# Antibody Fv design against a putative snRNP Sm-like protein

A tyrosine on a strand of the target, a putative snRNP Sm-like protein, offers its backbone for hydrogen bonding with the starting antibody's CDR-H3. CDR-H2 rests against nearby strand residues, while the light chain meets a polar helix. All structures and binding outcomes here are computed, and none is measured.

Target sequence: MLERGLMGQRPLDILNESLNGPVIVKLKDGRVFRGELQGYDIHMNLVMDKTEEVAEGAVARNIGTVIVRGDNVVYISP

Starting Fv: VH: QVQLVQSGAEVKKPGSSVKVSCKASGGSFSISGVSWVRQAPGQGLEWMGGISRVFGVTNYAQKFQGRVTITADESSAYMELSSLRSEDTAVYYCATAIFTGNGYLAEYWGQGTLVTVSS VL: DIQMTQSPSTLSASVGDRVTITCRASQNIKKYLAWYQQKPGKAPNLLIYKASKLHTGVPSRFSGSGSGTEFTLTISSLQPDDLATYYCQQAYGPPTFGQGTKVEVK

Folding the sequences together gives this model.
Amino acid sequence: MLERGLMGQRPLDILNESLNGPVIVKLKDGRVFRGELQGYDIHMNLVMDKTEEVAEGAVARNIGTVIVRGDNVVYISP
Amino acid sequence: QVQLVQSGAEVKKPGSSVKVSCKASGGSFSISGVSWVRQAPGQGLEWMGGISRVFGVTNYAQKFQGRVTITADESSAYMELSSLRSEDTAVYYCATAIFTGNGYLAEYWGQGTLVTVSS
Amino acid sequence: DIQMTQSPSTLSASVGDRVTITCRASQNIKKYLAWYQQKPGKAPNLLIYKASKLHTGVPSRFSGSGSGTEFTLTISSLQPDDLATYYCQQAYGPPTFGQGTKVEVK
Repeated sequence: MLERGLMGQRPLDILNESLNGPVIVKLKDGRVFRGELQGYDIHMNLVMDKTEEVAEGAVARNIGTVIVRGDNVVYISP
Repeated sequence: QVQLVQSGAEVKKPGSSVKVSCKASGGSFSISGVSWVRQAPGQGLEWMGGISRVFGVTNYAQKFQGRVTITADESSAYMELSSLRSEDTAVYYCATAIFTGNGYLAEYWGQGTLVTVSS
Repeated sequence: DIQMTQSPSTLSASVGDRVTITCRASQNIKKYLAWYQQKPGKAPNLLIYKASKLHTGVPSRFSGSGSGTEFTLTISSLQPDDLATYYCQQAYGPPTFGQGTKVEVK
């Protein structure tokens, strides 16, 4: 558990490290998106660009720009 | 390559309002946020506020709360400053911005708009 | 508001010198720190974000470091084109800028 306002890291700090960089996002429905992180808010809603859906180890389709709601995210991997 | 083109210089009387526009070309404000920053002659940079349409937020610096209104559509952003004073004489910049929860990272800046407030 | 204080306010250095500019925050801002360059008569340009990440197209002689409350911008070998005022800006909360550091080339 991160302590606020002292020395701990917040979940948003991990997102900030990925800004303008690659991220992999697993959704609750099982889809996996891979793209570049172009913004986020305090609810961990994400803007991703150059986004691809990955299925079975390969690109299933190109999505481009997508807004991912934080409540649909299982994990985010830098 | 996003290019931002701002409206032209303005001369205003104290007590009036000014509205500066910022138009994007080669890019889109539908995803990118916009940050507004001013610079008085010979002075440093001062953040005024920002907007992110995609995240549904508009934020103002405490100093300007109540006097500034920031709006945007898909291709243009606007900053209106009311109750102008001579201290508001400055170059006003718009910039594309990445929203980071509570902050803005300005990436690509417009050319600036000089606003002169004098009687 | 988070206060950002830069030092020095001005500096003068020769071509080829290593130049270091310091920025201090009034509270822990982790790595939410950007550096901007503003050449005379021009709009600012983003140099560095996330304290140490170079923005696209920025020459490798620029580097940034730091975390928490103390940050540095370093120019490893000053060039005439580096004549500018440099600003730090925090994005941990509502943005605030340092007061600027004017770099003059002797």

HC and LC mark the antibody's heavy and light chains, and residues with neither label belong to the target. Numbering is sequential along each chain rather than by an antibody scheme. Each step mutates the reference, the best design so far.

## Step 1

The mutant with F to A at HC position 99 and K to E at LC position 30 is predicted to be strongly affinity-reducing. It has no reliable pose. In the reference, HC F99 lies against D41 and LC K30 forms a salt bridge with D13, so the mutant probably loses packing and sets two acids together.

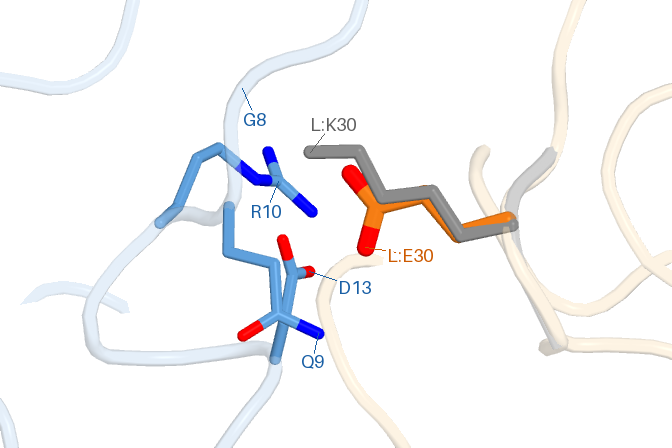
K to E at LC position 30, overlaid on the reference pose near G8, Q9, R10 and D13, with the old side chain gray, the new orange and target residues blue. Throughout, dashed lines are the polar contacts of just the one model drawn; the text goes by what most predictions agree on, which may be fewer bonds.

## Step 2

With I to T at HC position 98, G to H at HC position 101 and Y to F at LC position 32, predicted affinity declines. The pose is uncertain. Phenylalanine lacks the hydroxyl available for bonding to D13, and histidine may crowd the backbone pairing of HC G101 with Y40.

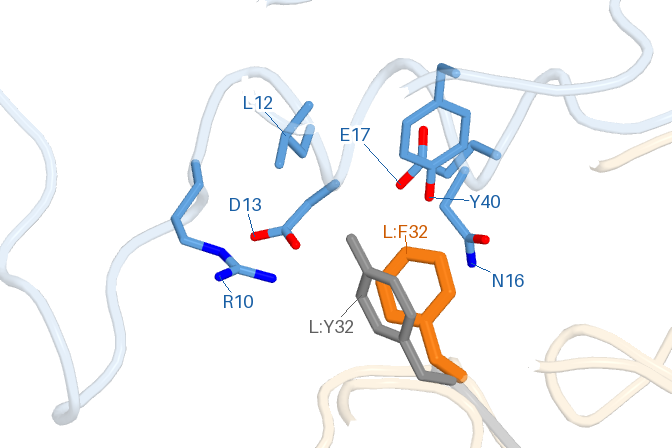
Y to F at LC position 32, overlaid on the reference pose near L12, D13 and N16.

## Step 3

On this prediction, F to Y at HC position 55 and Y to F at LC position 32 would make binding much weaker. No dependable pose emerges. HC F55 normally nestles against G39, Y40, D41, N45, L46 and V47, where an added hydroxyl may fit poorly.

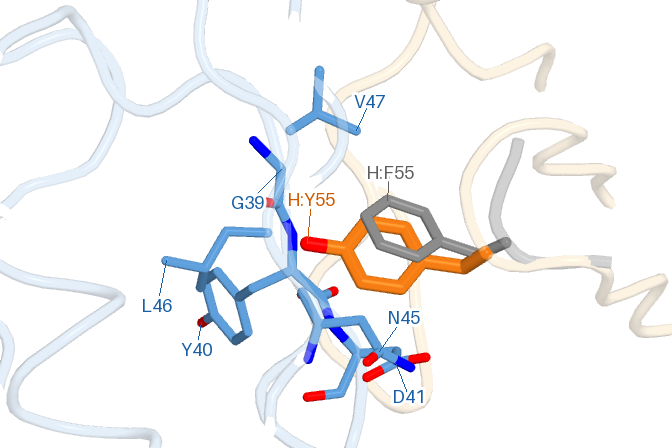
F to Y at HC position 55, overlaid on the reference pose near Y40, N45 and V47.

## Step 4

In simulations, the variant with Y to R at LC position 32 and Y to S at LC position 92 binds far less favorably than the reference. Its placement is unresolved, but it gives up one ring lying against D13 and N16 and another against R10.

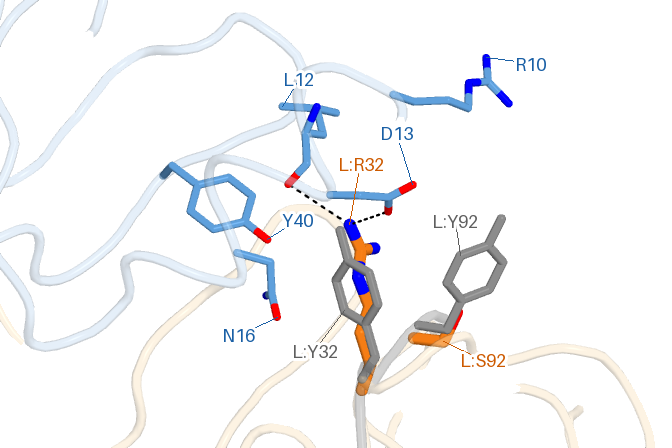
Y to R at LC position 32 and Y to S at LC position 92, near R10, D13 and N16.

## Step 5

With K to L at LC position 30 and Y to L at LC position 92, the binder likely ranks below the reference. The model cannot place it confidently. Leucine cannot replace the salt bridge from LC K30 to D13, which may contribute.

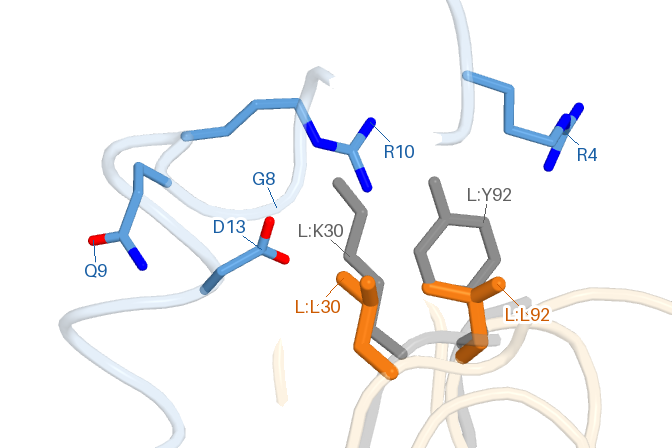
K to L at LC position 30 and Y to L at LC position 92, near G8, R10 and D13.

## Step 6

The mutant with I to K at HC position 98 and F to Y at HC position 99 is predicted to be strongly affinity-enhancing, and becomes the reference. In CDR-H3, HC K98 keeps the contact with L19 and adds packing and hydrogen bonds with N20 and Q38. Lysine seems suited to this mixed surface, with a hydrocarbon stem for the leucine and an amine for the polar groups. HC Y99 keeps the phenylalanine's contacts, which points toward the lysine, although neither mutation is tested alone.

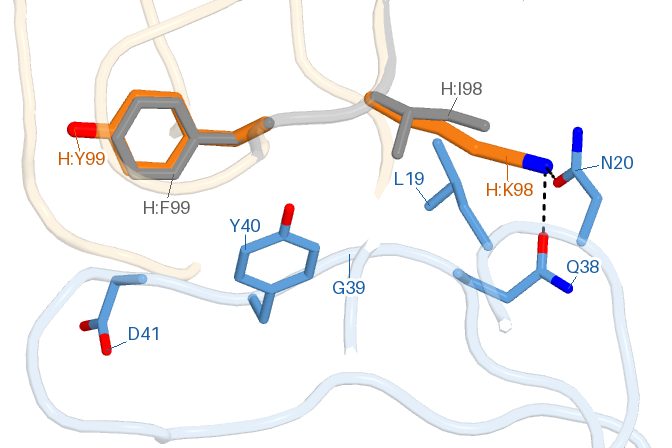
I to K at HC position 98 and F to Y at HC position 99, near L19, N20, Q38 and Y40.

## Step 7

For F to Y at HC position 55 with T to F at HC position 100, predicted affinity falls sharply. Without a trustworthy pose, crowding is only a guess: both mutations enlarge side chains already touching Y40.

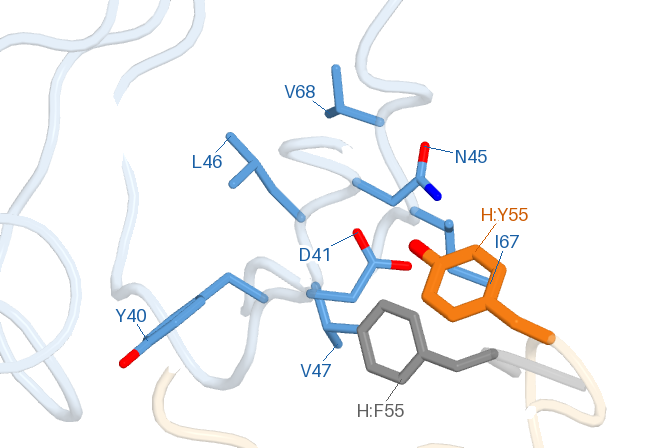
F to Y at HC position 55, near Y40, D41, V47 and I67.

## Step 8

As modelled, Y to T at LC position 32 and Y to L at LC position 92 would weaken binding. LC T32 still touches N16 but loses the hydrogen bonds to D13 and the L12 backbone, presumably for lack of reach. LC L92 loses an already marginal contact with R10.

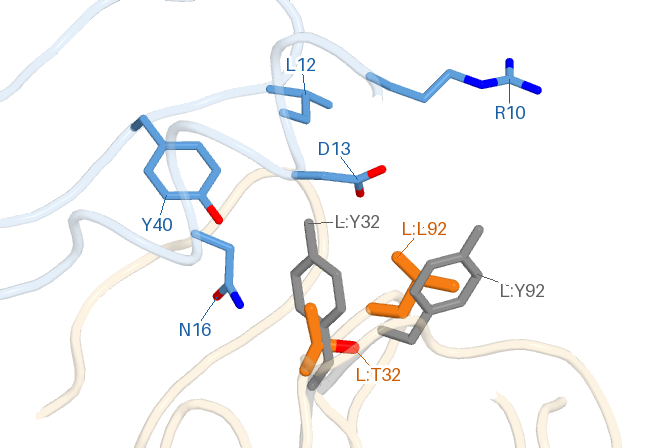
Y to T at LC position 32 and Y to L at LC position 92, near R10, L12, D13 and N16.

## Step 9

In the simulated complex, the variant with F to I at HC position 55 and Y to S at LC position 92 binds far less favorably. Its pose is unclear. Branched isoleucine may not cover the strand surface as a flat ring does.

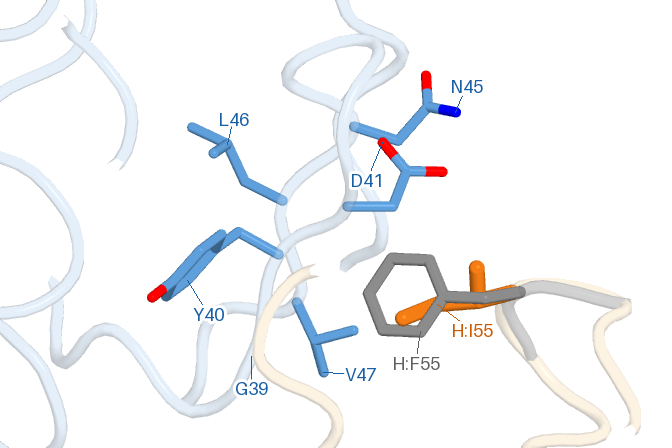
F to I at HC position 55, near G39, Y40, N45 and V47.

## Step 10

With N to E at HC position 102, K to H at LC position 50 and Y to T at LC position 92, the binder likely ranks above the reference, and replaces it. HC N102 only grazes I42, whereas HC E102 forms a salt bridge with R10. In CDR-L2, LC H50 trades hydrogen bonds to the E17 and L19 backbone for one to N16, while LC T92 makes no lasting contact.

Elsewhere, HC L105 takes over from HC T100 against L19, and LC K53 bonds to the E17 backbone. The new charge pair plausibly helps, but its share cannot be separated.

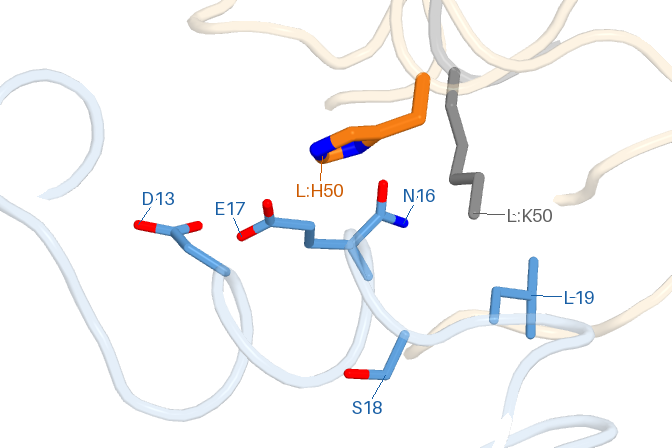
K to H at LC position 50, near N16, E17 and L19.

## Step 11

The mutant with Y to H at HC position 99, L to P at HC position 105 and Y to L at LC position 32 is computed to be strongly affinity-reducing. It finds no convincing pose. Proline may distort CDR-H3 beside L19, and leucine cannot supply the hydrogen bonds LC Y32 now makes with R10 and D13.

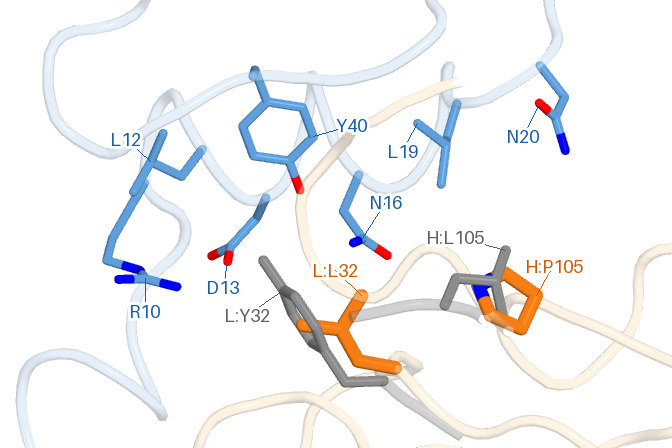
Y to L at LC position 32 and L to P at HC position 105, overlaid on the reference pose near R10, D13 and L19.

## Step 12

For F to R at HC position 55, Y to V at HC position 99 and Y to D at LC position 32, expected affinity drops steeply. The geometry is uncertain, but three contacting rings disappear, and the aspartate could repel D13.

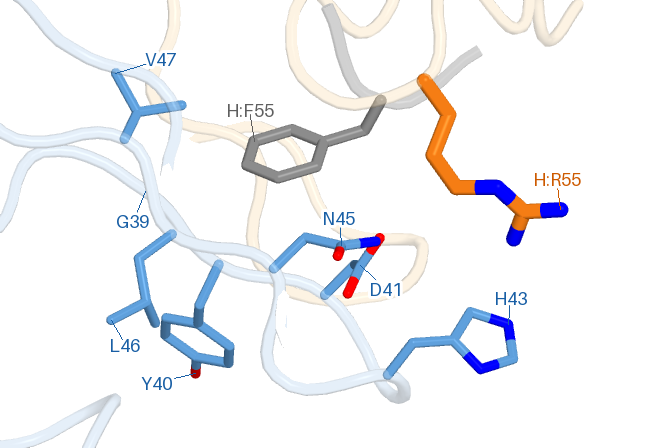
F to R at HC position 55, near Y40, D41, N45 and V47.

## Step 13

On this prediction, N to H at LC position 28 and Y to L at LC position 32 would make binding much weaker. No pose is secure. Since LC N28 has no stable target contact, losing the tyrosine is the likelier cause.

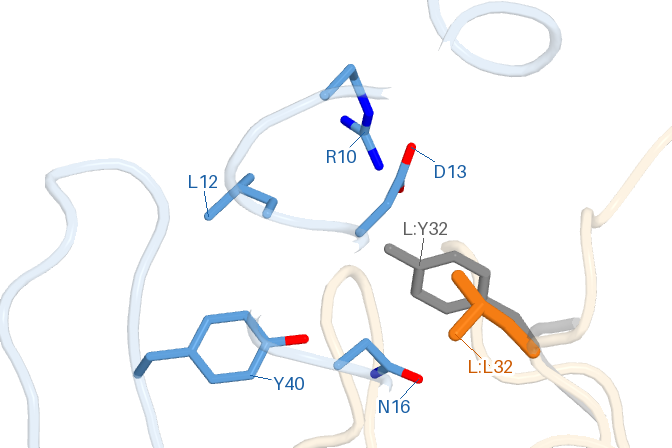
Y to L at LC position 32, overlaid on the reference pose near R10, D13 and N16.

## Step 14

In simulations, the variant with G to Y at HC position 101 and Y to R at LC position 32 binds far less favorably. Its position is poorly defined. A ring replacing glycine may obstruct the approach to Y40, and arginine may repel R10.

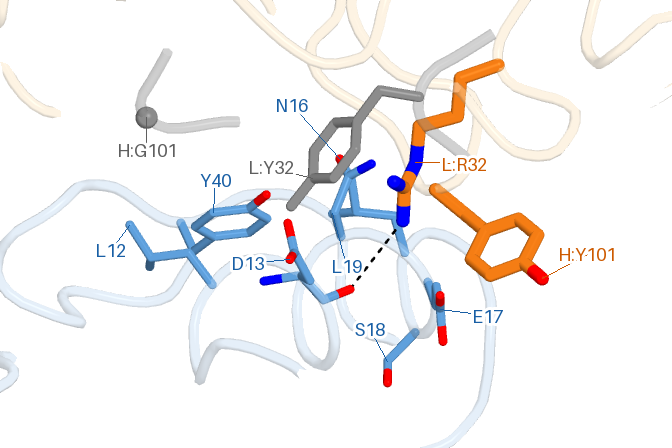
G to Y at HC position 101 and Y to R at LC position 32, near D13, N16 and Y40.

## Step 15

With E to D at HC position 107 and Y to R at LC position 32, the binder likely ranks far below the reference. It cannot be placed reliably. The tyrosine's contacts are again at stake, and the shorter acid may miss the hydrogen bond to N20.

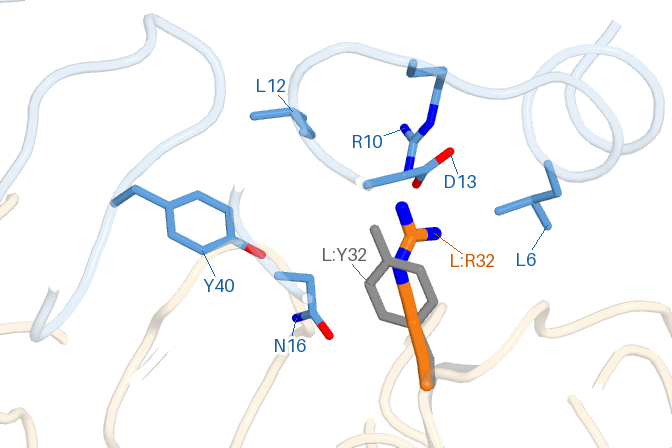
Y to R at LC position 32, overlaid on the reference pose near R10, D13 and N16.

## Step 16

The mutant with Y to S at HC position 99, T to Q at HC position 100 and N to D at LC position 28 is predicted to be strongly affinity-reducing. The pose shifts, and none of the three holds a target contact. CDR-H3 also loses packing against L19 and its salt bridge with R10, suggesting that the contacts at Y40 position the whole loop.

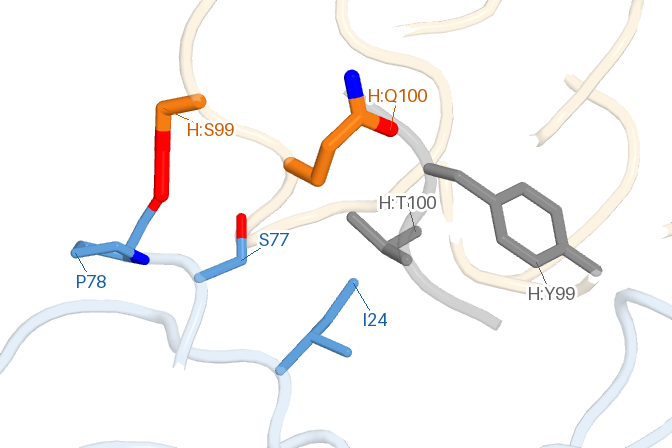
Y to S at HC position 99 and T to Q at HC position 100, with the reference overlaid on the new pose near I24, S77 and P78.

## Step 17

For S to T at HC position 32 with A to G at LC position 91, predicted affinity improves, and both mutations are kept. Neither position, in CDR-H1 and CDR-L3 respectively, steadily touches the target before or after, and HC I31 loses contact with T65. The contacts do not explain this gain.

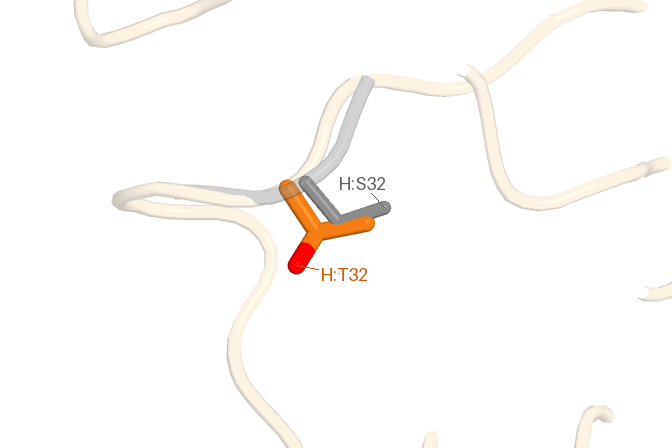
S to T at HC position 32, with no target residue close enough to draw.

## Step 18

As modelled, Y to V at HC position 99, N to T at LC position 28 and K to N at LC position 30 would weaken binding. HC V99 keeps the backbone bond to Y40 but no longer reaches D41, and LC T28 only brushes M7. LC N30 touches D13 without the salt bridge or the bond to G8. The bridge from HC E102 to R10 also disappears, so lost charge pairing may contribute.

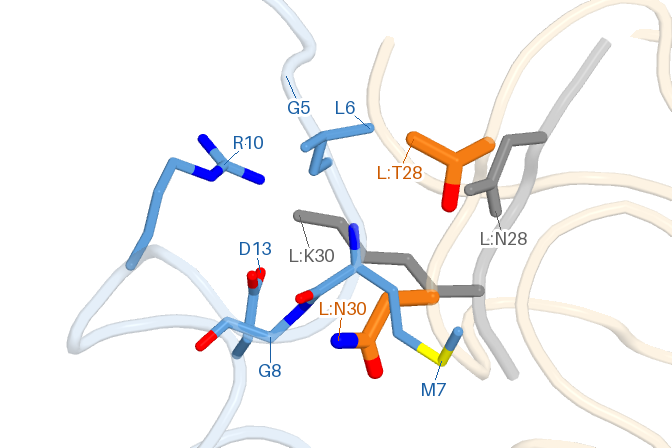
K to N at LC position 30 and N to T at LC position 28, near M7, G8, R10 and D13.

## The resulting design

The best design is that of step 17, which carries the mutations of steps 6, 10 and 17 and is predicted to bind far better than the start.

Final Fv: VH: QVQLVQSGAEVKKPGSSVKVSCKASGGSFSITGVSWVRQAPGQGLEWMGGISRVFGVTNYAQKFQGRVTITADESSAYMELSSLRSEDTAVYYCATAKYTGEGYLAEYWGQGTLVTVSS VL: DIQMTQSPSTLSASVGDRVTITCRASQNIKKYLAWYQQKPGKAPNLLIYHASKLHTGVPSRFSGSGSGTEFTLTISSLQPDDLATYYCQQGTGPPTFGQGTKVEVK

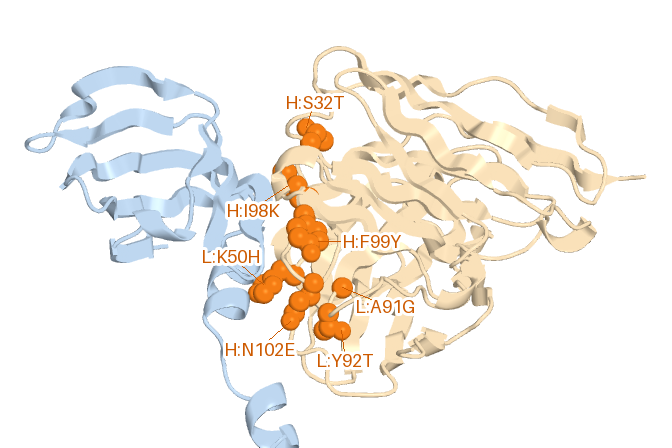
The final complex, with the target pale blue, the binder pale orange and side chains that differ from the start as orange spheres.

## What this target wants

Along the strands, the predictions favor phenylalanine at HC position 55, and an aromatic residue at HC position 99 and glycine at HC position 101 for backbone pairing with Y40. Along the helix, they favor tyrosine at LC position 32 and lysine at LC position 30, both engaging D13. The preferred designs add polar partners around this core: HC K98 for N20 and Q38, HC E102 for R10, and LC H50 for N16.

The predictions argue against replacing HC F55 or LC Y32, removing the positive charge of LC K30, or enlarging HC T100 or HC G101. LC position 92 appears able to do without its ring. Because every step combines mutations, these preferences for individual positions remain inferences.